# A helical minibinder against the strands of YabP

This site on the sporulation protein YabP, from Bacillales, poses a mixed chemical problem. Its strands and loops present hydrophobic side chains among polar backbone groups and acidic residues, and any polar group that a binder covers must give up its hydrogen bonds to water. All structures and binding outcomes here are computed rather than measured.

Target sequence: MVEPNKAKHQELHLLNRKLLDITGVLNVESFDSEEFLLQTELGAMTIRGHNLHIKNLNLEQGLVSIEGTVNSLSYLDPGSNSSSKGLLGKLFR

Starting binder, 82 residues: SPEKKRERKRIKREIKKIIKPYQKLYQKIKKIVKKLERLAKEVEGDPGLVQAILKIIRILSDILQEINAELLPLIKEVQALN

Modelled complex:
Amino acid sequence: MVEPNKAKHQELHLLNRKLLDITGVLNVESFDSEEFLLQTELGAMTIRGHNLHIKNLNLEQGLVSIEGTVNSLSYLDPGSNSSSKGLLGKLFR
Amino acid sequence: SPEKKRERKRIKREIKKIIKPYQKLYQKIKKIVKKLERLAKEVEGDPGLVQAILKIIRILSDILQEINAELLPLIKEVQALN
């Protein structure tokens, strides 16, 4: 199936802190039980929680479904390495 | 057991090494499909050429579907080893 790119739209749907559907996803970079790292059309995004696991993946539609207990979702600024290093540095002080 | 935990970590690393090339290939093919879609629009006045491009896009899109179908169970398998 060939579809136009939906890069201009991203939606986040979180149901009961347990089920998270995300559109505009380009890649699942990291998928630990405590943290997902997604590359999206609108920048890198982290999802943190507990017992996180992938429920569905459709990269043609840019869709990822994640199940678990969701604590936070954060976009990373452009130049994400500097932002990630800053966050890690603050956590280990 | 510590030995089992260390073996599961090793297996997770090996599966992630398989996942990375599939993800890279997916992105490369997706870029090619986008370029072909633009080309098909540029040559809309030539139905024969449009049909040839659409056939190539279909083949590449089938490959993208296959890569996605391979990625999901691999990710689930890594997560099951947690």
């Amino acid at each position: 199936m060939v579809e136009p790119n939906k890069a201009k739209h991203q939606e986040l749907h979180l149901l009961n802190r347990k089920l998270l559907d995300i559109t505009g996803v380009l890649n699942v970079e990291s998928f630990d039980s405590e943290e997902f790292l997604l590359q999206t059309e609108l920048g890198a995004m982290t999802i943190r929680g507990h017992n996180l696991h992938i429920k569905n993946l459709n990269l043609e539609q840019g869709l990822v479904s994640i199940e678990g207990t969701v604590n936070s979702l954060s976009y990373l600024d452009p130049g994400s390495n500097s932002s990630s290093k800053g966050l890690l540095g603050k956590l280990f002080r | 057991s510590p030995e089992k935990k260390r073996e599961r970590k090793r297996i997770k690393r090996e599966i992630k090494k398989i996942i990375k090339p599939y993800q890279k290939l997916y992105q490369k093919i997706k870029k090619i499909v986008k370029k072909l879609e633009r080309l098909a629009k540029e040559v809309e006045g030539d139905p024969g050429l449009v049909q040839a491009i659409l056939k190539i896009i279909r083949i590449l899109s089938d490959i993208l579907q296959e890569i996605n179908a391979e990625l999901l169970p691999l990710i689930k398998e890594v997560q099951a080893l947690n």

The binder meets the site with two helices. On helix 1, Lys16, Lys20, Gln23 and Gln27 follow the target from Leu26 to Phe31, while binder Tyr26 reaches target Leu59 and Glu60. On helix 2, Asn68, Leu72, Ile75 and Gln79 follow the target from Leu52 to Leu59. Each variant is made from, and compared with, the best binder so far, called the template.

## Helix 2, from target Phe31 to Glu60

Variant 1 changes arginine 58 to aspartate and isoleucine 75 to methionine, and predicted binding improves. Binder position 58 makes no lasting contact in either form. Ile75 rests against target Phe31 and Ile54, and Met75 keeps both while adding target Leu57. The longer, unbranched side chain may fit this hydrophobic patch better, although neither change is tested alone. Both enter the template.

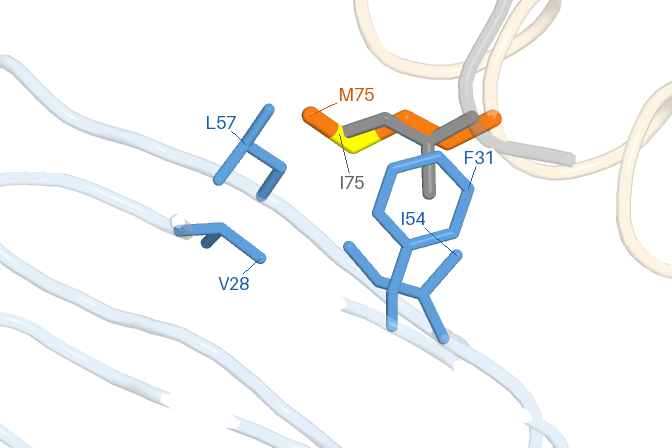
Isoleucine 75 (gray, the old side chain) to methionine (orange, the new), with target Val28, Phe31, Ile54 and Leu57 in blue. Each close-up shows one of several predicted models, with close polar atoms joined by dashes; the text follows the consensus of the predictions, so the two can differ.

Variant 2 changes glutamine 65 to glutamate and leucine 71 to methionine. According to the prediction, it binds far worse than the template. Binder Gln65 makes a backbone hydrogen bond with target Glu60, whereas Glu65 sets a negative charge beside that acid. Met71 lies more closely against target Leu57 than Leu71 does. Repulsion is a plausible cause, but the methionine may contribute.

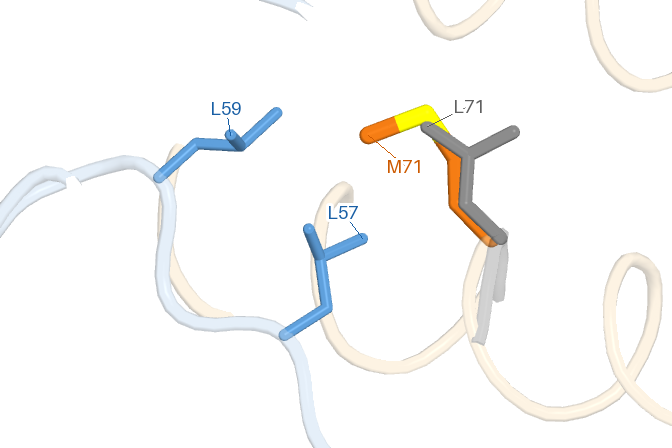
Leucine 71 to methionine, beside target Leu57 and Leu59.

Variant 3 changes serine 61 to tryptophan and methionine 75 to phenylalanine. Modeling suggests a large loss of affinity. In the template, Ser61 grazes target Glu60 and Met75 covers the hydrophobic patch. The variant cannot be placed reliably, so its contacts are unknown, though either aromatic ring might crowd the interface.

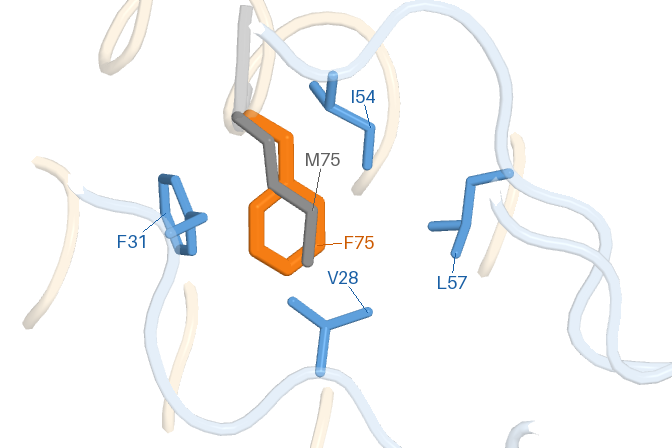
Methionine 75 to phenylalanine, overlaid on the template's pose, with target Val28, Phe31, Ile54 and Leu57.

## Outer positions and the surroundings of target Asn27 and Glu60

Variant 4 changes lysine 28 to glutamate and valine 50 to tyrosine, which appears to improve modeled binding. Neither binder position holds a contact with the target before or after. Binder Gln23 recovers a hydrogen bond to target Asn27 that is lost in variant 1, but the contacts offer no direct explanation for the gain. Both changes are carried forward.

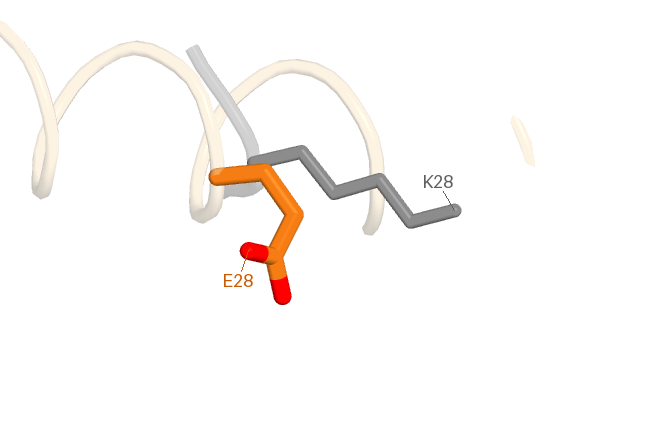
Lysine 28 to glutamate, with no target residue near enough to draw.

Variant 5 changes glutamine 23 to leucine and lysine 41 to arginine, and predicted binding suffers. Binder Gln23 hydrogen-bonds to target Asn27 and the backbone of target Val28. Leucine has no amide to do this and only brushes the surface. Binder position 41 stays out of contact, which makes the leucine the likelier cause.

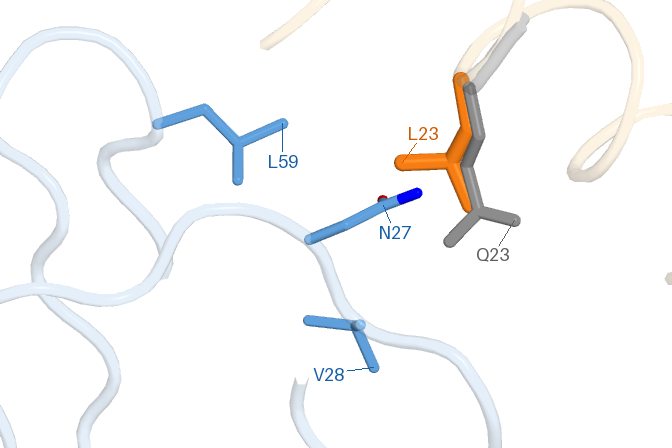
Glutamine 23 to leucine, beside target Asn27, Val28 and Leu59.

Variant 6 changes leucine 54 to glutamate and serine 61 to threonine. It is predicted to bind about as well as the template. Neither original binder residue has a steady contact, and of the new pair only Thr61 skims target Glu60. The bond from binder Gln23 to target Asn27 disappears without evident cost. The template stays as it is.

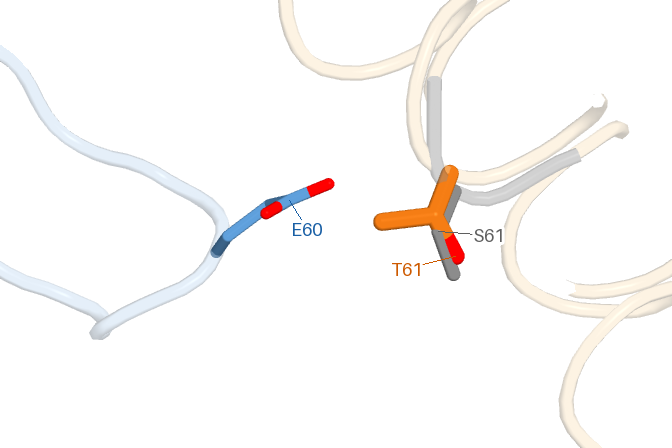
Serine 61 to threonine, near target Glu60.

Variant 7 changes glutamine 23 to leucine alone, and modeling suggests that the binder loses affinity. The hydrogen bonds to target Asn27 and Val28 vanish again. Other contacts rearrange, with binder Leu71 taking over from Leu72 against target Leu57. The leucine is therefore enough to cause a loss, probably because it leaves polar groups on the strand without a partner.

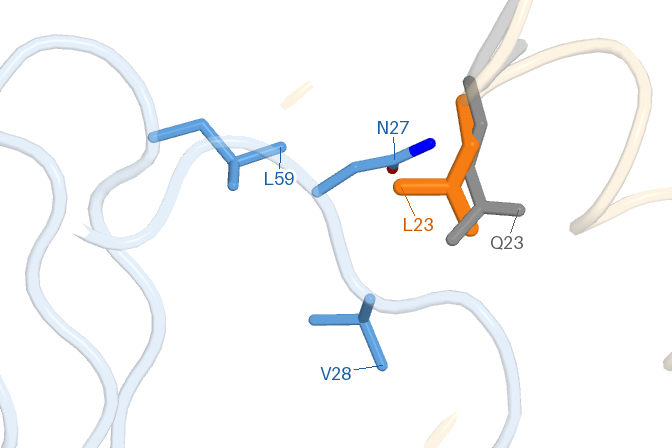
Glutamine 23 to leucine as a single change, with target Asn27, Val28 and Leu59.

## Along the target from Ile54 to Glu60

Variant 8 changes asparagine 68 to aspartate and lysine 76 to glutamate, which appears to impair computed binding severely. Binder Asn68 hydrogen-bonds to the backbone of target Leu57 and Leu59. Asp68 bonds instead to the backbone of target Leu59 and Glu60, bringing its charge close to that glutamate. Binder position 76 touches only lightly in either form. Losing the amide donor and adding repulsion could explain the result, though the two changes are not separated.

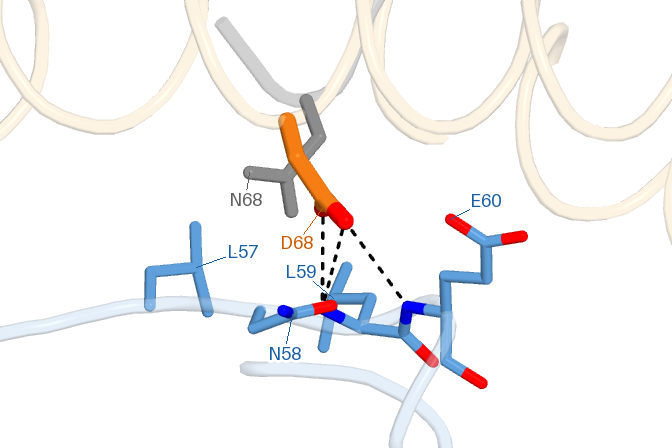
Asparagine 68 to aspartate, with target Leu57, Asn58, Leu59 and Glu60.

Variant 9 changes leucine 71 to isoleucine and leucine 72 to isoleucine, and predicted binding suffers greatly. Binder Leu71 is marginal to the interface, while Leu72 nestles against target Ile54, Asn56 and Leu57. No dependable arrangement emerges for the variant. Isoleucine branches next to the backbone, so an adjacent pair may disturb the helix or its fit.

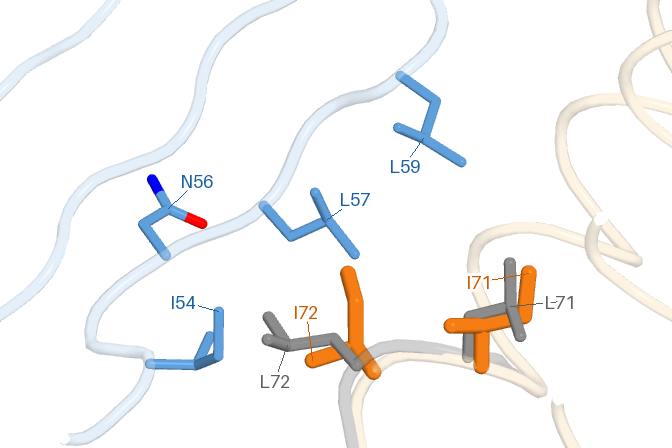
Leucines 71 and 72 to isoleucine, with target Ile54, Asn56, Leu57 and Leu59.

Variant 10 changes leucine 72 to tryptophan. According to the prediction, it binds far worse than the template. Its placement on the target is uncertain, and here a single change is responsible. The indole is probably too large for the space that leucine occupies against target Ile54, Asn56 and Leu57.

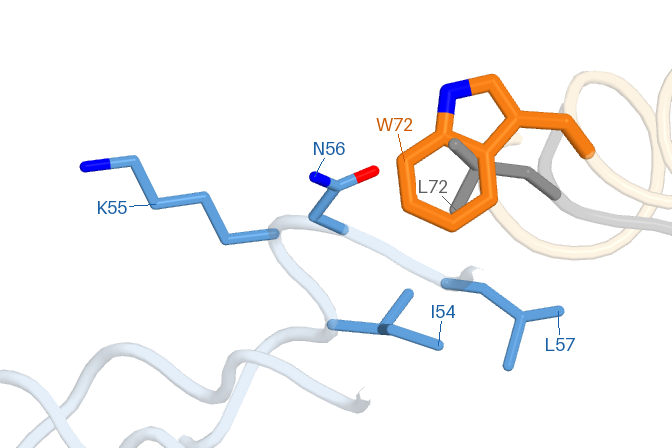
Leucine 72 to tryptophan, overlaid on the template's pose, with target Ile54, Lys55, Asn56 and Leu57.

Variant 11 changes serine 61 to threonine alone, and modeling suggests that the binder retains about the same affinity. Serine makes no regular contact, and threonine just reaches target Glu60, so the extra methyl group seems to matter little at this rim. The change is not kept.

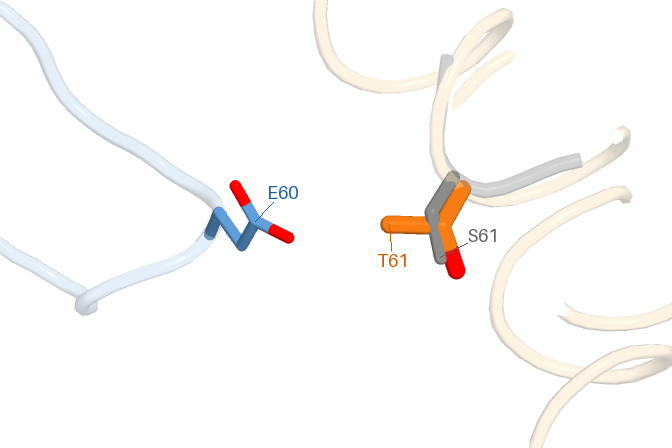
Serine 61 to threonine as a single change, near target Glu60.

## Target Asp32 and the middle of helix 2

Variant 12 changes lysine 16 to alanine, which appears to impair modeled binding. In the template, Lys16 forms a salt bridge with target Asp32, whereas the short, neutral alanine makes no lasting contact. Binder Gln79 also loses its bond to the backbone of target Phe31. The lysine's reach, its charge or both probably help here.

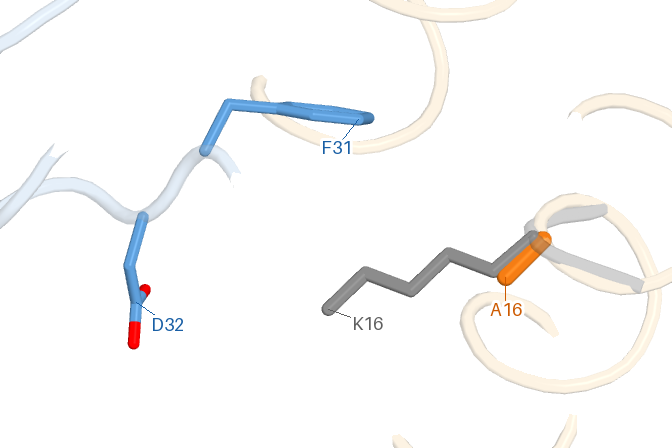
Lysine 16 to alanine, beside target Phe31 and Asp32.

Variant 13 changes lysine 41 to arginine and leucine 71 to isoleucine, and predicted binding suffers. Binder position 41 remains out of contact, and Ile71 settles against target Leu57, which Leu71 only grazes. Farther off, binder Lys16 loses its salt bridge and binder Gln79 its bond to target Phe31. Closer local packing may shift the rest of the interface, but neither change is isolated.

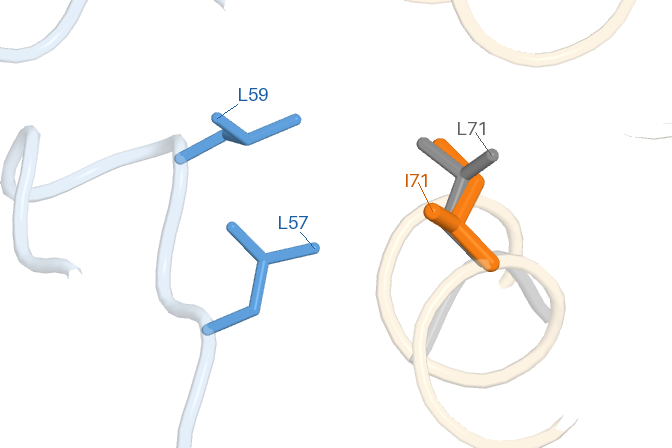
Leucine 71 to isoleucine, beside target Leu57 and Leu59.

Variant 14 changes proline 73 to arginine. It is predicted to bind better than the template. Neither residue has a steady contact with the target. Proline lacks a backbone amide hydrogen, so replacing it may regularize helix 2 next to Leu72, an inference the contacts cannot confirm. Binder Lys16 trades its salt bridge for a bond to the backbone of target Phe31, while binder Tyr26 and Gln79 give up backbone bonds to target Leu59 and Phe31, respectively. Arg73 joins the template.

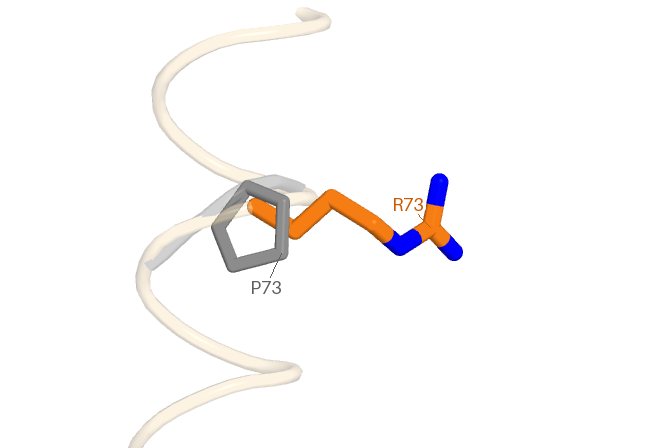
Proline 73 to arginine, with no target residue near enough to draw.

## The contact face of helix 2

Variant 15 changes leucine 72 to isoleucine and glutamine 79 to methionine. Modeling suggests that the binder loses affinity. Ile72 keeps target Asn56 and Leu57 but no longer reaches Ile54. Met79 keeps target Phe31 and His53 and adds Asp32 and Phe36, yet gives up glutamine's hydrogen bond to the backbone of target Ile54. Both changes loosen the hold on that residue, and either could account for the loss.

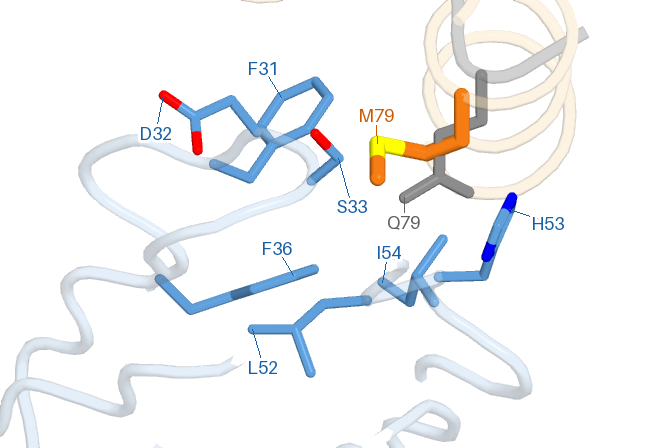
Glutamine 79 to methionine, among target residues including Phe31, Asp32, Phe36, His53 and Ile54.

Variant 16 changes glutamate 44 to proline and lysine 76 to leucine, which appears to have little effect on computed binding. Binder position 44 lies in a loop without target contacts. Lys76 now bonds to the backbone of target Lys55, whereas Leu76 only brushes target Ile54. That bond may be dispensable, or offset by new packing of binder Gln79 against target Ile54. Neither change is kept.

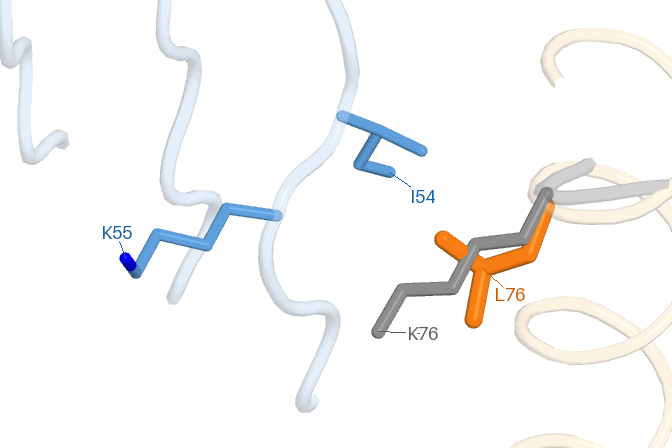
Lysine 76 to leucine, beside target Ile54 and Lys55.

Variant 17 changes asparagine 68 to serine and leucine 72 to tyrosine, and predicted binding falls sharply. The modeled complex is too uncertain to show new contacts. Serine may be too short to bridge the backbone of target Leu57 and Leu59 as asparagine does, and tyrosine, like tryptophan, may overfill leucine's space.

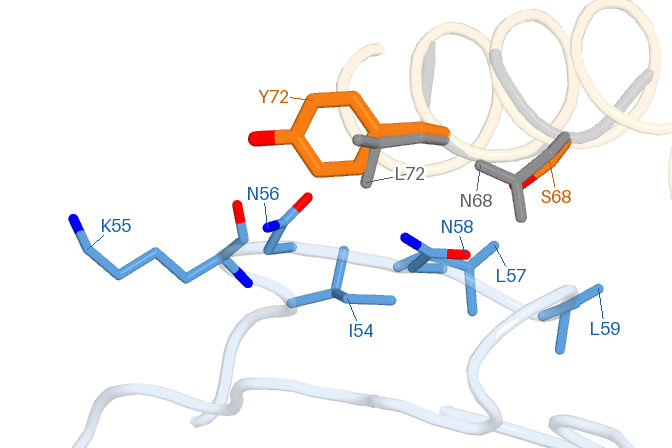
Asparagine 68 to serine and leucine 72 to tyrosine, overlaid on the template's pose, with target Ile54 through Leu59.

## The whole interface

The best design is variant 14, which is predicted to bind far better than the start. It carries Glu28, Tyr50, Asp58, Arg73 and Met75.

Final sequence: SPEKKRERKRIKREIKKIIKPYQKLYQEIKKIVKKLERLAKEVEGDPGLYQAILKIIDILSDILQEINAELLRLMKEVQALN

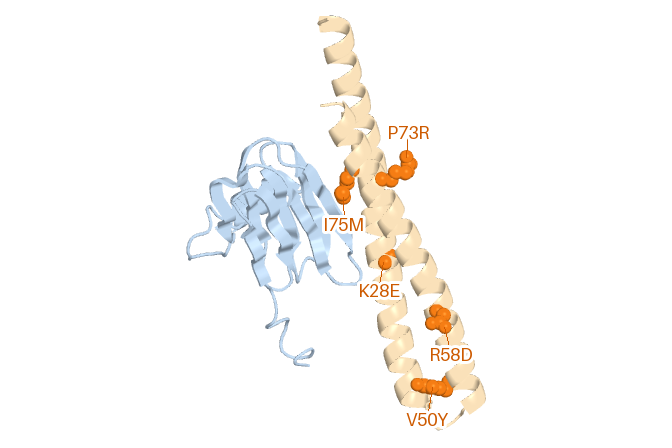
The final complex, with the target pale blue, the binder pale orange and side chains that differ from the start as orange spheres.

The predictions favor a hydrophobic center of moderate bulk. Binder Leu72 lies against target Ile54, Asn56 and Leu57, and the flexible Met75, gained as part of a pair, spans target Val28, Phe31, Ile54 and Leu57. Binder Ile19 and Val78 also cover target Phe31, and binder Tyr26 covers target Leu59.

Around this center, they favor polar side chains that bond to the target's backbone: amides at binder positions 23, 68 and 79, and a long lysine at 16. Single changes support Gln23 and Lys16, while the evidence for Asn68 and Gln79 comes from pairs. Positions outside the interface count too, with arginine preferred to proline at binder position 73.

The predictions disfavor aromatic residues at binder position 72, and every variant with isoleucine at 71 or 72 fares worse. They also suggest avoiding acids at binder positions 65 and 68, near target Glu60, and keeping hydrogen-bonding amides even where a hydrophobic replacement would touch more of the target.